Designing a nanobody against an RNA-binding S4 domain-containing protein

The target is an RNA-binding S4 domain-containing protein from a candidate division Zixibacteria bacterium.

Target sequence: MRIDDYLSTVFLIKRRTVAKDWIQAGKVRLNGGRTKPGHDVNAGDLIEIYYKNHKLKVEVLEVPGKSIPKAQAENYYKPIEDLEV

Starting nanobody, numbered sequentially along the chain: QVQLVESGGGSVQAGGSLRLSCAASGSIDDFNLMAWFRQAPGKGREGVAVIDDDTDYADAVKGRFTISQDNAKNTLYLQMNSLKPEDTAMYYCAAIYYYLPSFESILRAKSTYWGQGTQVTVSS

In silico complex, binder last:
Amino acid sequence: MRIDDYLSTVFLIKRRTVAKDWIQAGKVRLNGGRTKPGHDVNAGDLIEIYYKNHKLKVEVLEVPGKSIPKAQAENYYKPIEDLEV
Amino acid sequence: QVQLVESGGGSVQAGGSLRLSCAASGSIDDFNLMAWFRQAPGKGREGVAVIDDDTDYADAVKGRFTISQDNAKNTLYLQMNSLKPEDTAMYYCAAIYYYLPSFESILRAKSTYWGQGTQVTVSS
């Protein structure tokens, strides 16, 4: 699954188009580095998201094959780091 | 910094109505969740209403309160009808960029942004 699709599918960023824009703006890191919207995500990957004044780092637990219920979102990633920046 | 500023609180008689507003310094459309919480004197902060693509409410307020947002005005609203003395509390706006499944998870998350609150007092 593409990282732009993953982020919206597991409700870490509201919309896929917003996720794509944030990735292109450098607000999303994959395994410590820059990434592209089309880059695939695998279980065990580390994703950092730079919200306006807050950084969230998650470990990918599972990559969904399709749309998921919002209630299941937390089954797909584990927060590791949650910092004000 | 994200800033949330509540307004519209005040004193009202039981059965009355109030509309609370929460103005945000950033675009509210970027948040996965926005919510209203309240805290009565001597009690813990509790969830009232949450909005994303859908809405959900605490049982105590269902059918009386309506959460809504106006993205053009960058404002979250809580319409409170048929107010009761037990609705007396400080009301807080909350926002978070990612989805959380419950009021308790929103309350506990370090990532949740809070306003300073607006007082609602409902007299008999």
């Amino acid at each position: 699954m593409r990282i732009d699709d993953y982020l919206s599918t597991v409700f870490l960023i509201k919309r896929r188009t917003v996720a794509k824009d944030w990735i292109q703006a450098g607000k999303v890191r994959l395994n410590g580095g820059r990434t592209k919207p089309g880059h695939d995500v695998n279980a065990g990957d580390l994703i950092e998201i730079y919200y306006k004044n807050h950084k969230l780092k998650v470990e990918v637990l599972e990559v969904p094959g399709k749309s998921i219920p919002k209630a299941q979102a937390e089954n797909y990633y584990k927060p590791i780091e949650d910092l004000e920046v | 910094q994200v800033q949330l500023v509540e307004s519209g609180g005040g004193s009202v008689q039981a059965g009355g109505s109030l509309r609370l507003s929460c103005a945000a310094s950033g675009s509210i459309d970027d948040f996965n969740l926005m919510a209203w919480f309240r805290q009565a004197p001597g009690k813990g902060r509790e969830g009232v209403a949450v909005i994303d693509d859908d809405t959900d409410y605490a049982d105590a307020v269902k059918g009386r309160f309506t959460i809504s947002q106006d993205n053009a005005k960058n404002t979250l609203y809580l319409q409170m009808n048929s107010l009761k003395p037990e609705d007396t509390a400080m009301y807080y706006c909350a926002a978070i960029y990612y989805y959380l499944p419950s009021f308790e998870s929103i309350l506990r998350a370090k990532s949740t942004y809070w306003g300073q609150g607006t007082q609602v007092t409902v007299s008999s």

All structures here are computed, and the binding outcomes are estimates from predicted interface scores, with nothing measured.

The first mutant, Asp30Glu with Tyr99Val and Tyr113Trp, is far inferior to the starting design by the score. No reliable pose emerges. The binder's Asp30 and Tyr113 only graze the target, but Tyr99, in CDR3, packs against target Phe11 and Lys70 and forms a backbone-to-backbone hydrogen bond with Phe11. Valine may be too short for that packing, though three simultaneous replacements leave the cause open.

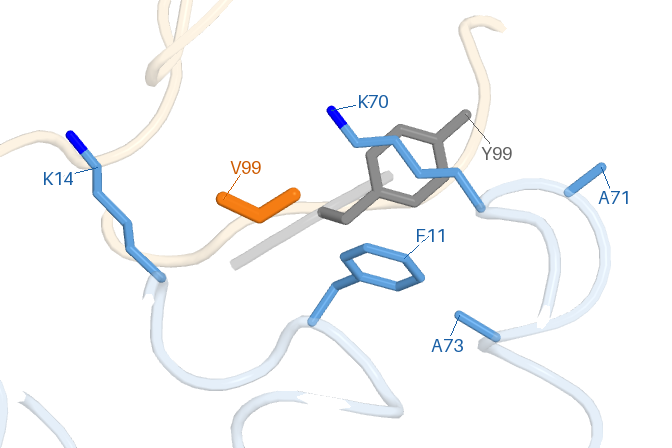
Tyr99Val near target Phe11 and Lys70, with the old side chain gray, the new one orange and target residues blue. The close-ups each come from a single predicted structure, whose polar contacts are dashed; a bond that most other predictions lack is treated as absent in the text.

Tyr99Arg alone is inferior by the score, and again the binder has no dependable placement. Arginine is long, but it offers target Phe11 no aromatic ring and would bring a positive charge close to Lys70. Either could explain the loss.

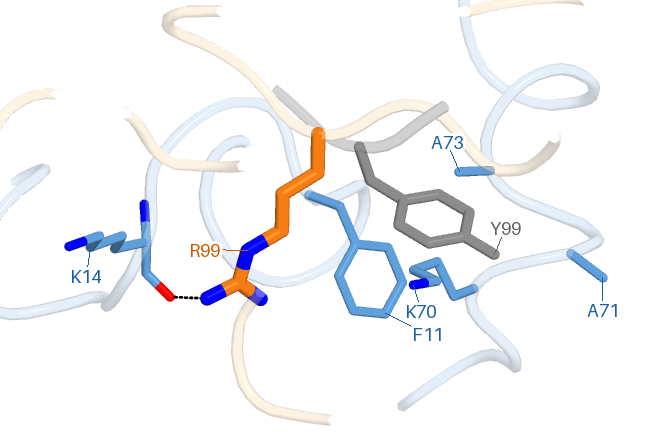
Tyr99Arg beside target Phe11 and Lys70.

Combining Tyr97Ala, Tyr98Phe and Pro101Ile in CDR3 gives a much inferior score and an unresolved pose. In the starting design, Tyr97 rests on target Tyr51, Tyr98 on Leu12, Tyr51 and Leu56, and Pro101 on Glu74. The mutant gives up a ring, a hydroxyl and proline's backbone restraint, and any of these could matter.

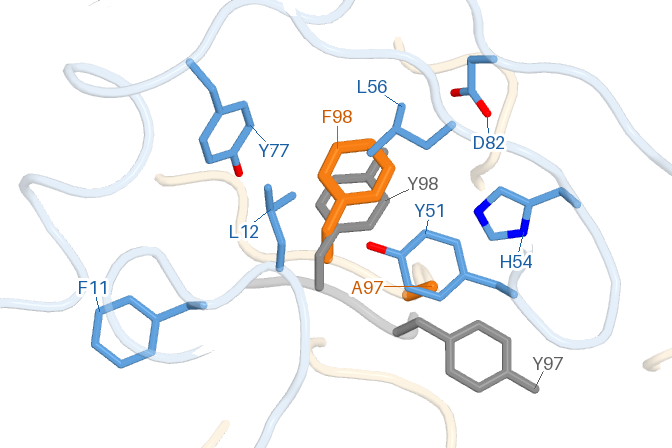
Tyr98Phe and Tyr97Ala near target Leu12, Tyr51 and Leu56.

With Asn32Ala, Tyr97Arg and Ser111Asn, the design is far inferior by the score and cannot be placed with confidence. Asn32, in CDR1, hydrogen-bonds to the backbone of target Phe11 and packs on Lys14, while Ser111 lies against His54 and hydrogen-bonds to Asp82. Alanine cannot make the side-chain bond, asparagine may crowd serine's site, and arginine removes the ring that meets target Tyr51.

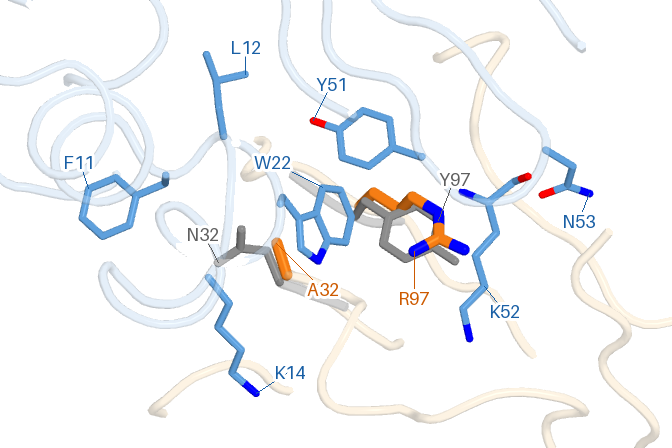
Tyr97Arg and Asn32Ala, laid onto the earlier design's pose, near target Phe11, Lys14 and Tyr51.

Asn32Trp, Asp52Tyr and Tyr97Val together also prove far inferior, with no trustworthy pose. Tyrosine cannot keep the salt bridge from Asp52, in CDR2, to target Lys70. Tryptophan needs much more room than asparagine, and valine offers target Tyr51 less surface, so there are several plausible causes.

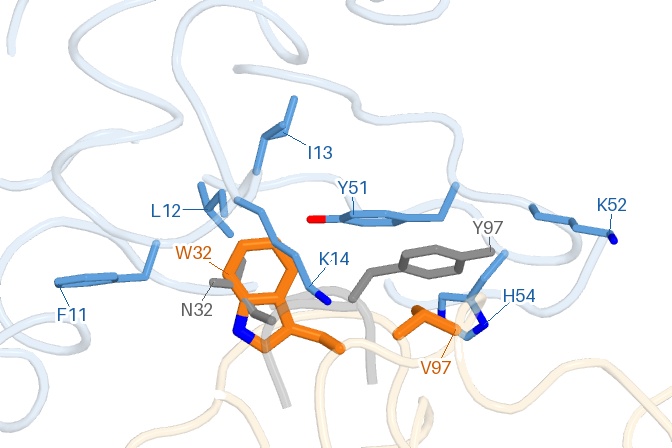
Asn32Trp and Tyr97Val near target Phe11, Lys14 and Tyr51.

The next mutant carries Asp29Tyr, Asp30Gln and Tyr97Ile. By the score it is greatly inferior, and its pose is uncertain. It removes two negative charges from CDR1, where Asp29 forms salt bridges with target Lys14 and Arg15. Four different replacements of the binder's Tyr97 have now fared badly, which suggests the ring is useful, although none is tested alone.

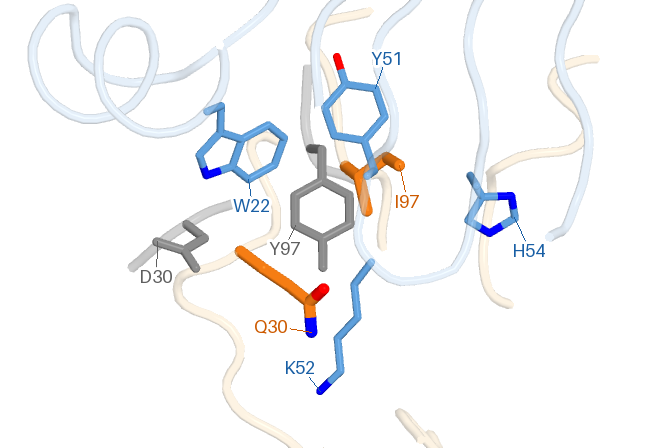
Tyr97Ile and Asp30Gln near target Tyr51, Lys52 and His54.

Asn32Phe, Tyr99Phe and Ala109Ser make a mutant that is superior by the score. Phe32 trades asparagine's hydrogen bond for packing on target Phe11 and still lies against Lys14. Phe99 keeps the contacts of the tyrosine, so the hydroxyl appears dispensable, and position 109 makes no steady contact before or after. Elsewhere, the binder's Asp30 gains a salt bridge to target Lys52, Val2 a backbone hydrogen bond to Glu84, and Leu100 packing on Glu74. A second ring against Phe11 is an appealing explanation, but it is not isolated. This mutant becomes the best design so far.

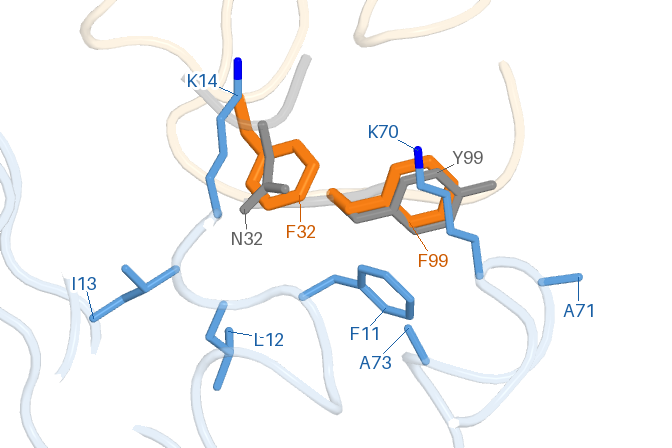
Tyr99Phe and Asn32Phe around target Phe11, Lys14 and Lys70.

Against this new reference, Asp53Pro is inferior by the score. Both side chains only brush target Lys70, so the local contacts explain little. Farther away, some contacts form while the binder's Asp30 loses its bridge to target Lys52 and Tyr97 its packing on His54. Proline may reshape CDR2 enough to disturb the fit.

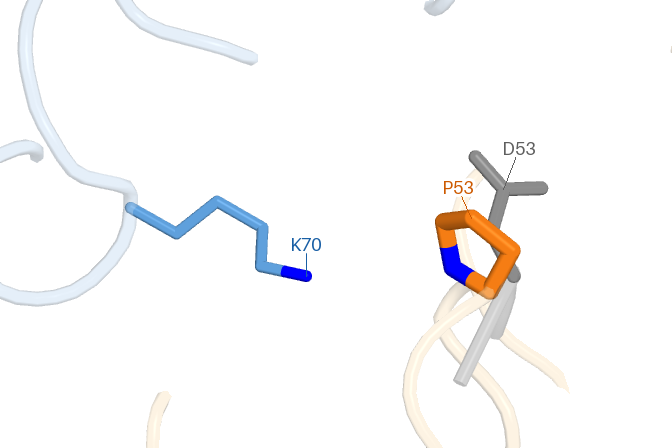
Asp53Pro near target Lys70.

Phe99Glu on its own scores as far inferior and leaves no convincing pose. Glutamate might seem a natural partner for target Lys70, but it gives up the ring that packs on Phe11. Since both charges fare poorly here, aromatic packing is probably what the position needs.

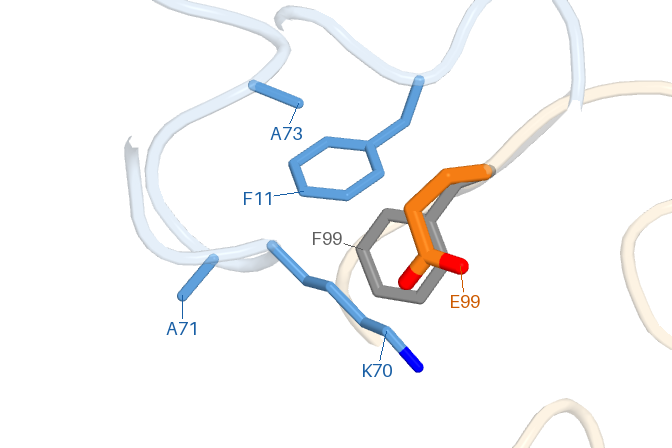
Phe99Glu beside target Phe11 and Lys70.

Ile96Ala, at the base of CDR3, is superior by the score. Neither residue touches the target steadily, so the effect is presumably indirect, perhaps because the smaller side chain lets the loops settle differently. The binder's Phe32 gains a backbone hydrogen bond to target Lys14, Asp53 a salt bridge to Lys14, and Asp54 a salt bridge to Lys70, while Leu100 loses its packing on Glu74. Ala96 joins the best design so far.

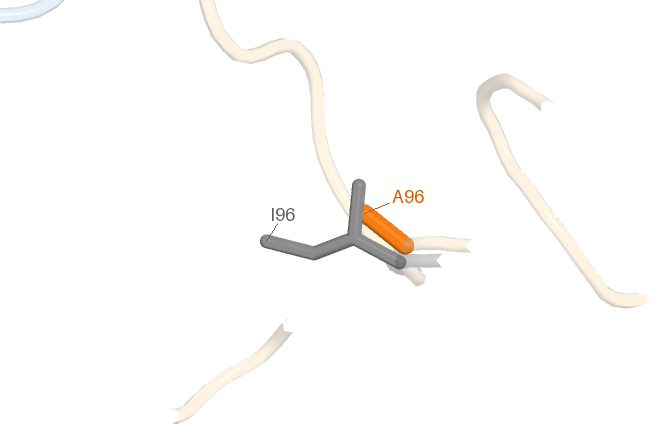
Ile96Ala, with no target residue close enough to be drawn.

For Asp29Ser, Phe99Tyr and Lys110Arg, the result is an inferior score. Position 29 by now has no steady contact with either side chain. Tyr99 matches the contacts of phenylalanine, Arg110 packs on target Asp82 as lysine does, and the binder's Ser111 even adds a backbone hydrogen bond to Asp82. The contacts do not account for the decline.

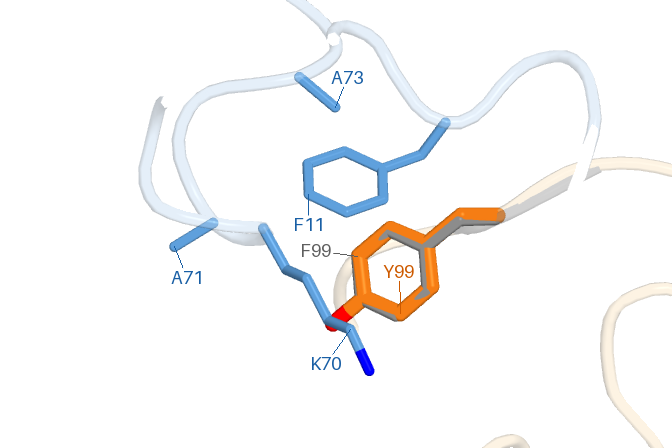
Phe99Tyr beside target Phe11 and Lys70.

A mutant with Asp54Trp, Tyr98Trp and Tyr113Ser is far inferior by the score and has no secure placement. It removes the charge that pairs with target Lys70 and the ring of Tyr113, which now packs on target His54 and Glu84. Tryptophan at binder position 98 may also be too bulky, and it lacks the hydroxyl suited to tyrosine's hydrogen bond with target Asp82.

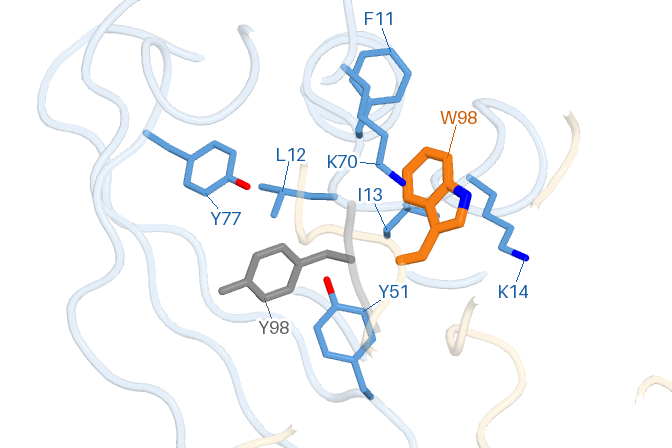
Tyr98Trp near target Phe11, Leu12 and Tyr51.

Ser105Arg alone is far inferior by the score. Serine's hydrogen bond to target Glu74 becomes a salt bridge with added packing, which looks favorable locally. However, the pose shifts: CDR1 makes new contacts with target Lys52 and Asn53, but Phe32 leaves target Phe11 and Ile13, and Asp30 loses its bridge to Lys52. The new ion pair seems to cost more than it brings.

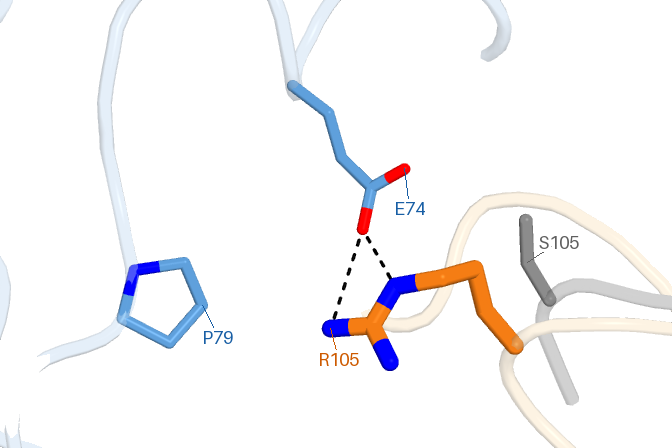
Ser105Arg near target Glu74 and Pro79.

When Ser105Arg comes with Leu107Ala and Lys110Arg, the mutant is superior by the score. Arg105 again bridges to target Glu74, and only the packing of the binder's Pro101 on target Ala71 is lost elsewhere. Arg110 keeps its packing on target Asp82 and adds a hydrogen bond to that residue's backbone. Position 107 has no steady contact either way. One or both companions may help CDR3 accommodate Arg105, showing how a replacement can depend on its neighbors. All three enter the best design so far.

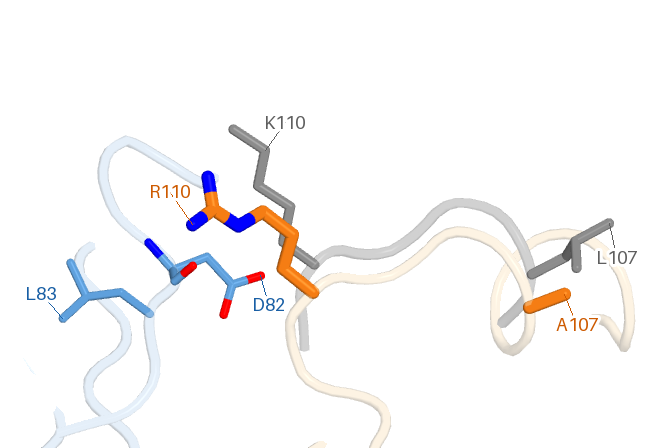
Lys110Arg and Leu107Ala, with target Asp82 and Leu83.

Tyr98Ala, Leu100Phe and Pro101Val yield a greatly inferior score, and the pose is unresolved. The binder's Leu100 hardly reaches target Glu74, whereas Pro101 packs on it. Alanine cannot cover target Leu12, Tyr51 and Leu56 or bond to Asp82 as Tyr98 does, making it a likely but unproven cause.

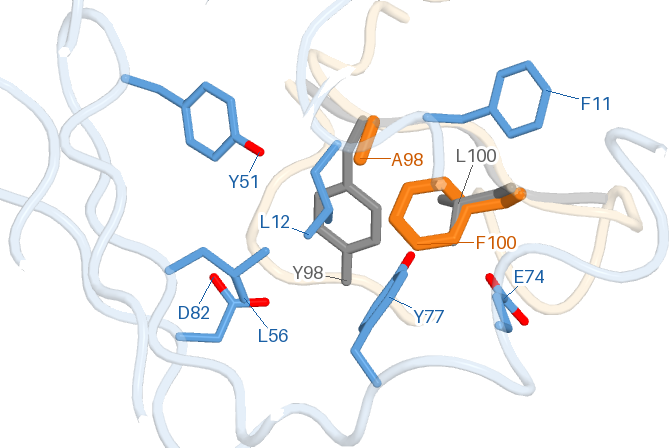
Tyr98Ala and Leu100Phe, with target Leu12, Tyr51, Leu56, Glu74 and Asp82.

By the score, the combination of Phe32Leu, Asp54Arg and Ser109Gln is far inferior. Leu32 still packs on target Phe11 and Lys14 but loses Ile13 and the backbone bond to Lys14. Arg54 forfeits the salt bridge to target Lys70, which it would tend to repel. Gln109 gains a hydrogen bond to target Asp82, but the binder's Tyr98 loses its own, and Asp53 parts from target Lys14.

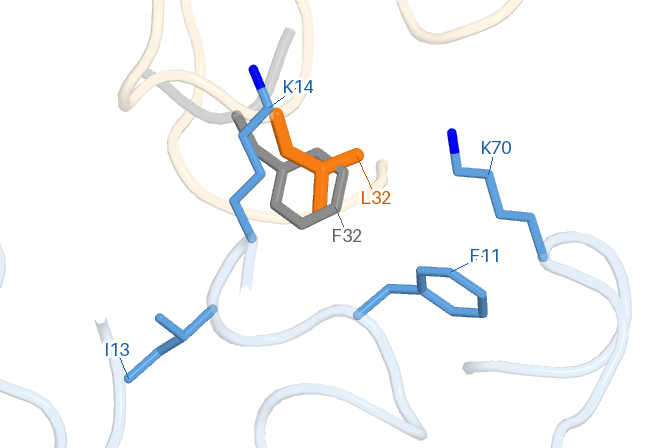
Phe32Leu near target Phe11, Ile13 and Lys14.

Asp30Ser, Pro101Arg and Tyr113Gly likewise come out far inferior. Arg101 forms a salt bridge with target Glu74, but Ser30 loses the bridge to Lys52, and Gly113 has no side chain to meet His54 and Glu84. The binder's Phe32, Asp53 and Tyr97 each lose a contact too. One new ion pair apparently cannot offset such widespread losses.

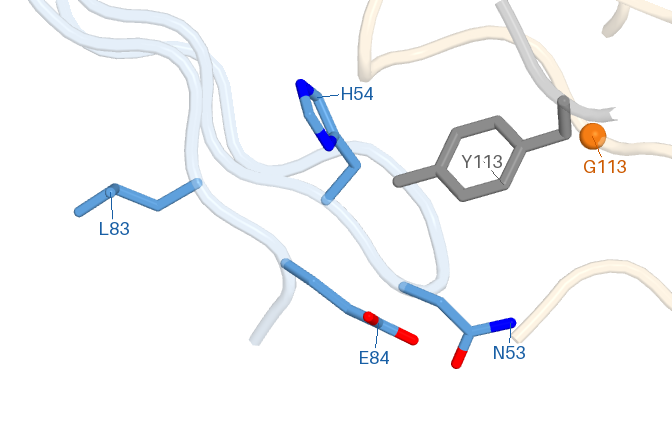
Tyr113Gly near target His54 and Glu84.

The single replacement Tyr98Pro is far inferior by the score, with no reliable pose. Proline removes the ring that covers target Leu12, Tyr51 and Leu56, along with the hydrogen bond to Asp82. This supports a central role for the binder's Tyr98, although proline may also distort the backbone next to Phe99.

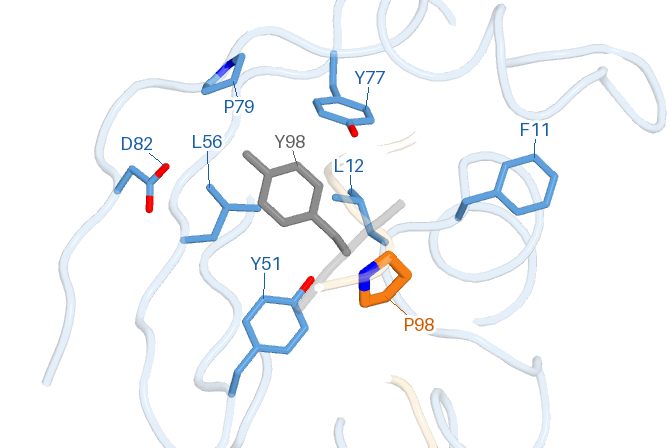
Tyr98Pro near target Leu12, Tyr51, Leu56 and Asp82.

Phe32Leu, Phe99Gln and Arg105Tyr give a far inferior score and no settled placement. Both binder rings that pack on target Phe11 disappear, as does the charge paired with Glu74. The result fits a need for aromatic packing here, without separating the three effects.

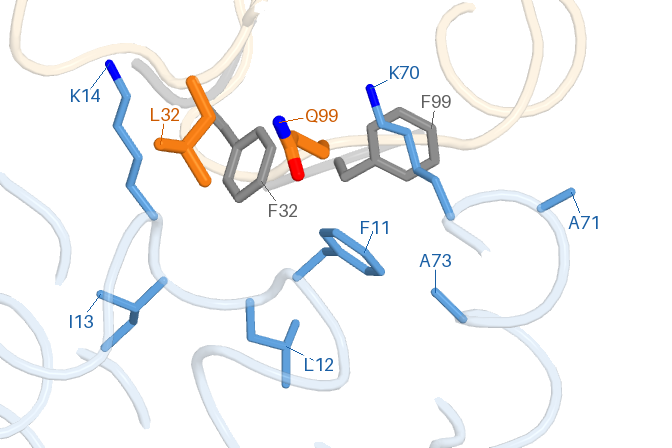
Phe99Gln and Phe32Leu around target Phe11, Lys14 and Lys70.

The best design overall carries Asn32Phe, Ile96Ala, Tyr99Phe, Ser105Arg, Leu107Ala, Ala109Ser and Lys110Arg. It is far superior to the starting design by the score, and its interface is predicted with confidence.

Final nanobody: QVQLVESGGGSVQAGGSLRLSCAASGSIDDFFLMAWFRQAPGKGREGVAVIDDDTDYADAVKGRFTISQDNAKNTLYLQMNSLKPEDTAMYYCAAAYYFLPSFERIARSRSTYWGQGTQVTVSS

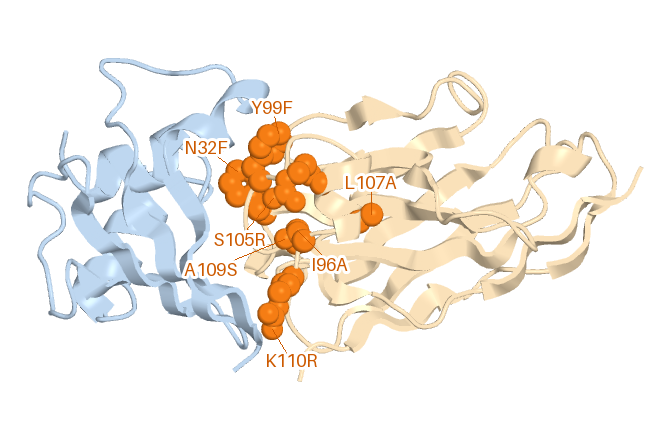
The whole final complex, with the target pale blue, the binder pale orange and the side chains that differ from the start as orange spheres.

The predictions favor an aromatic center for a binder to this target. Phe99 packs on target Phe11 and Lys70 and pairs its backbone with Phe11, while Tyr98 covers target Leu12, Tyr51 and Leu56 and bonds to Asp82. Single replacements support these two positions most directly. Evidence from combined replacements also favors Phe32 against target Phe11, Ile13 and Lys14, Tyr97 against Tyr51 and His54, and Tyr113 against His54 and Glu84.

Around the rings, the predictions favor complementary charges. Binder aspartates at 30, 52, 53 and 54 meet target Lys52, Lys70, Lys14 and Lys70, respectively. Arg105 and Arg110 meet target Glu74 and Asp82, with Pro101 and Ser111 supporting the same two sites. A small residue at binder position 96 helps without touching the target.

The predictions disfavor charged or non-aromatic residues at binder position 99, proline at 53 or 98, and Arg105 without its companion replacements. A new salt bridge appears worthwhile only when the existing aromatic packing survives.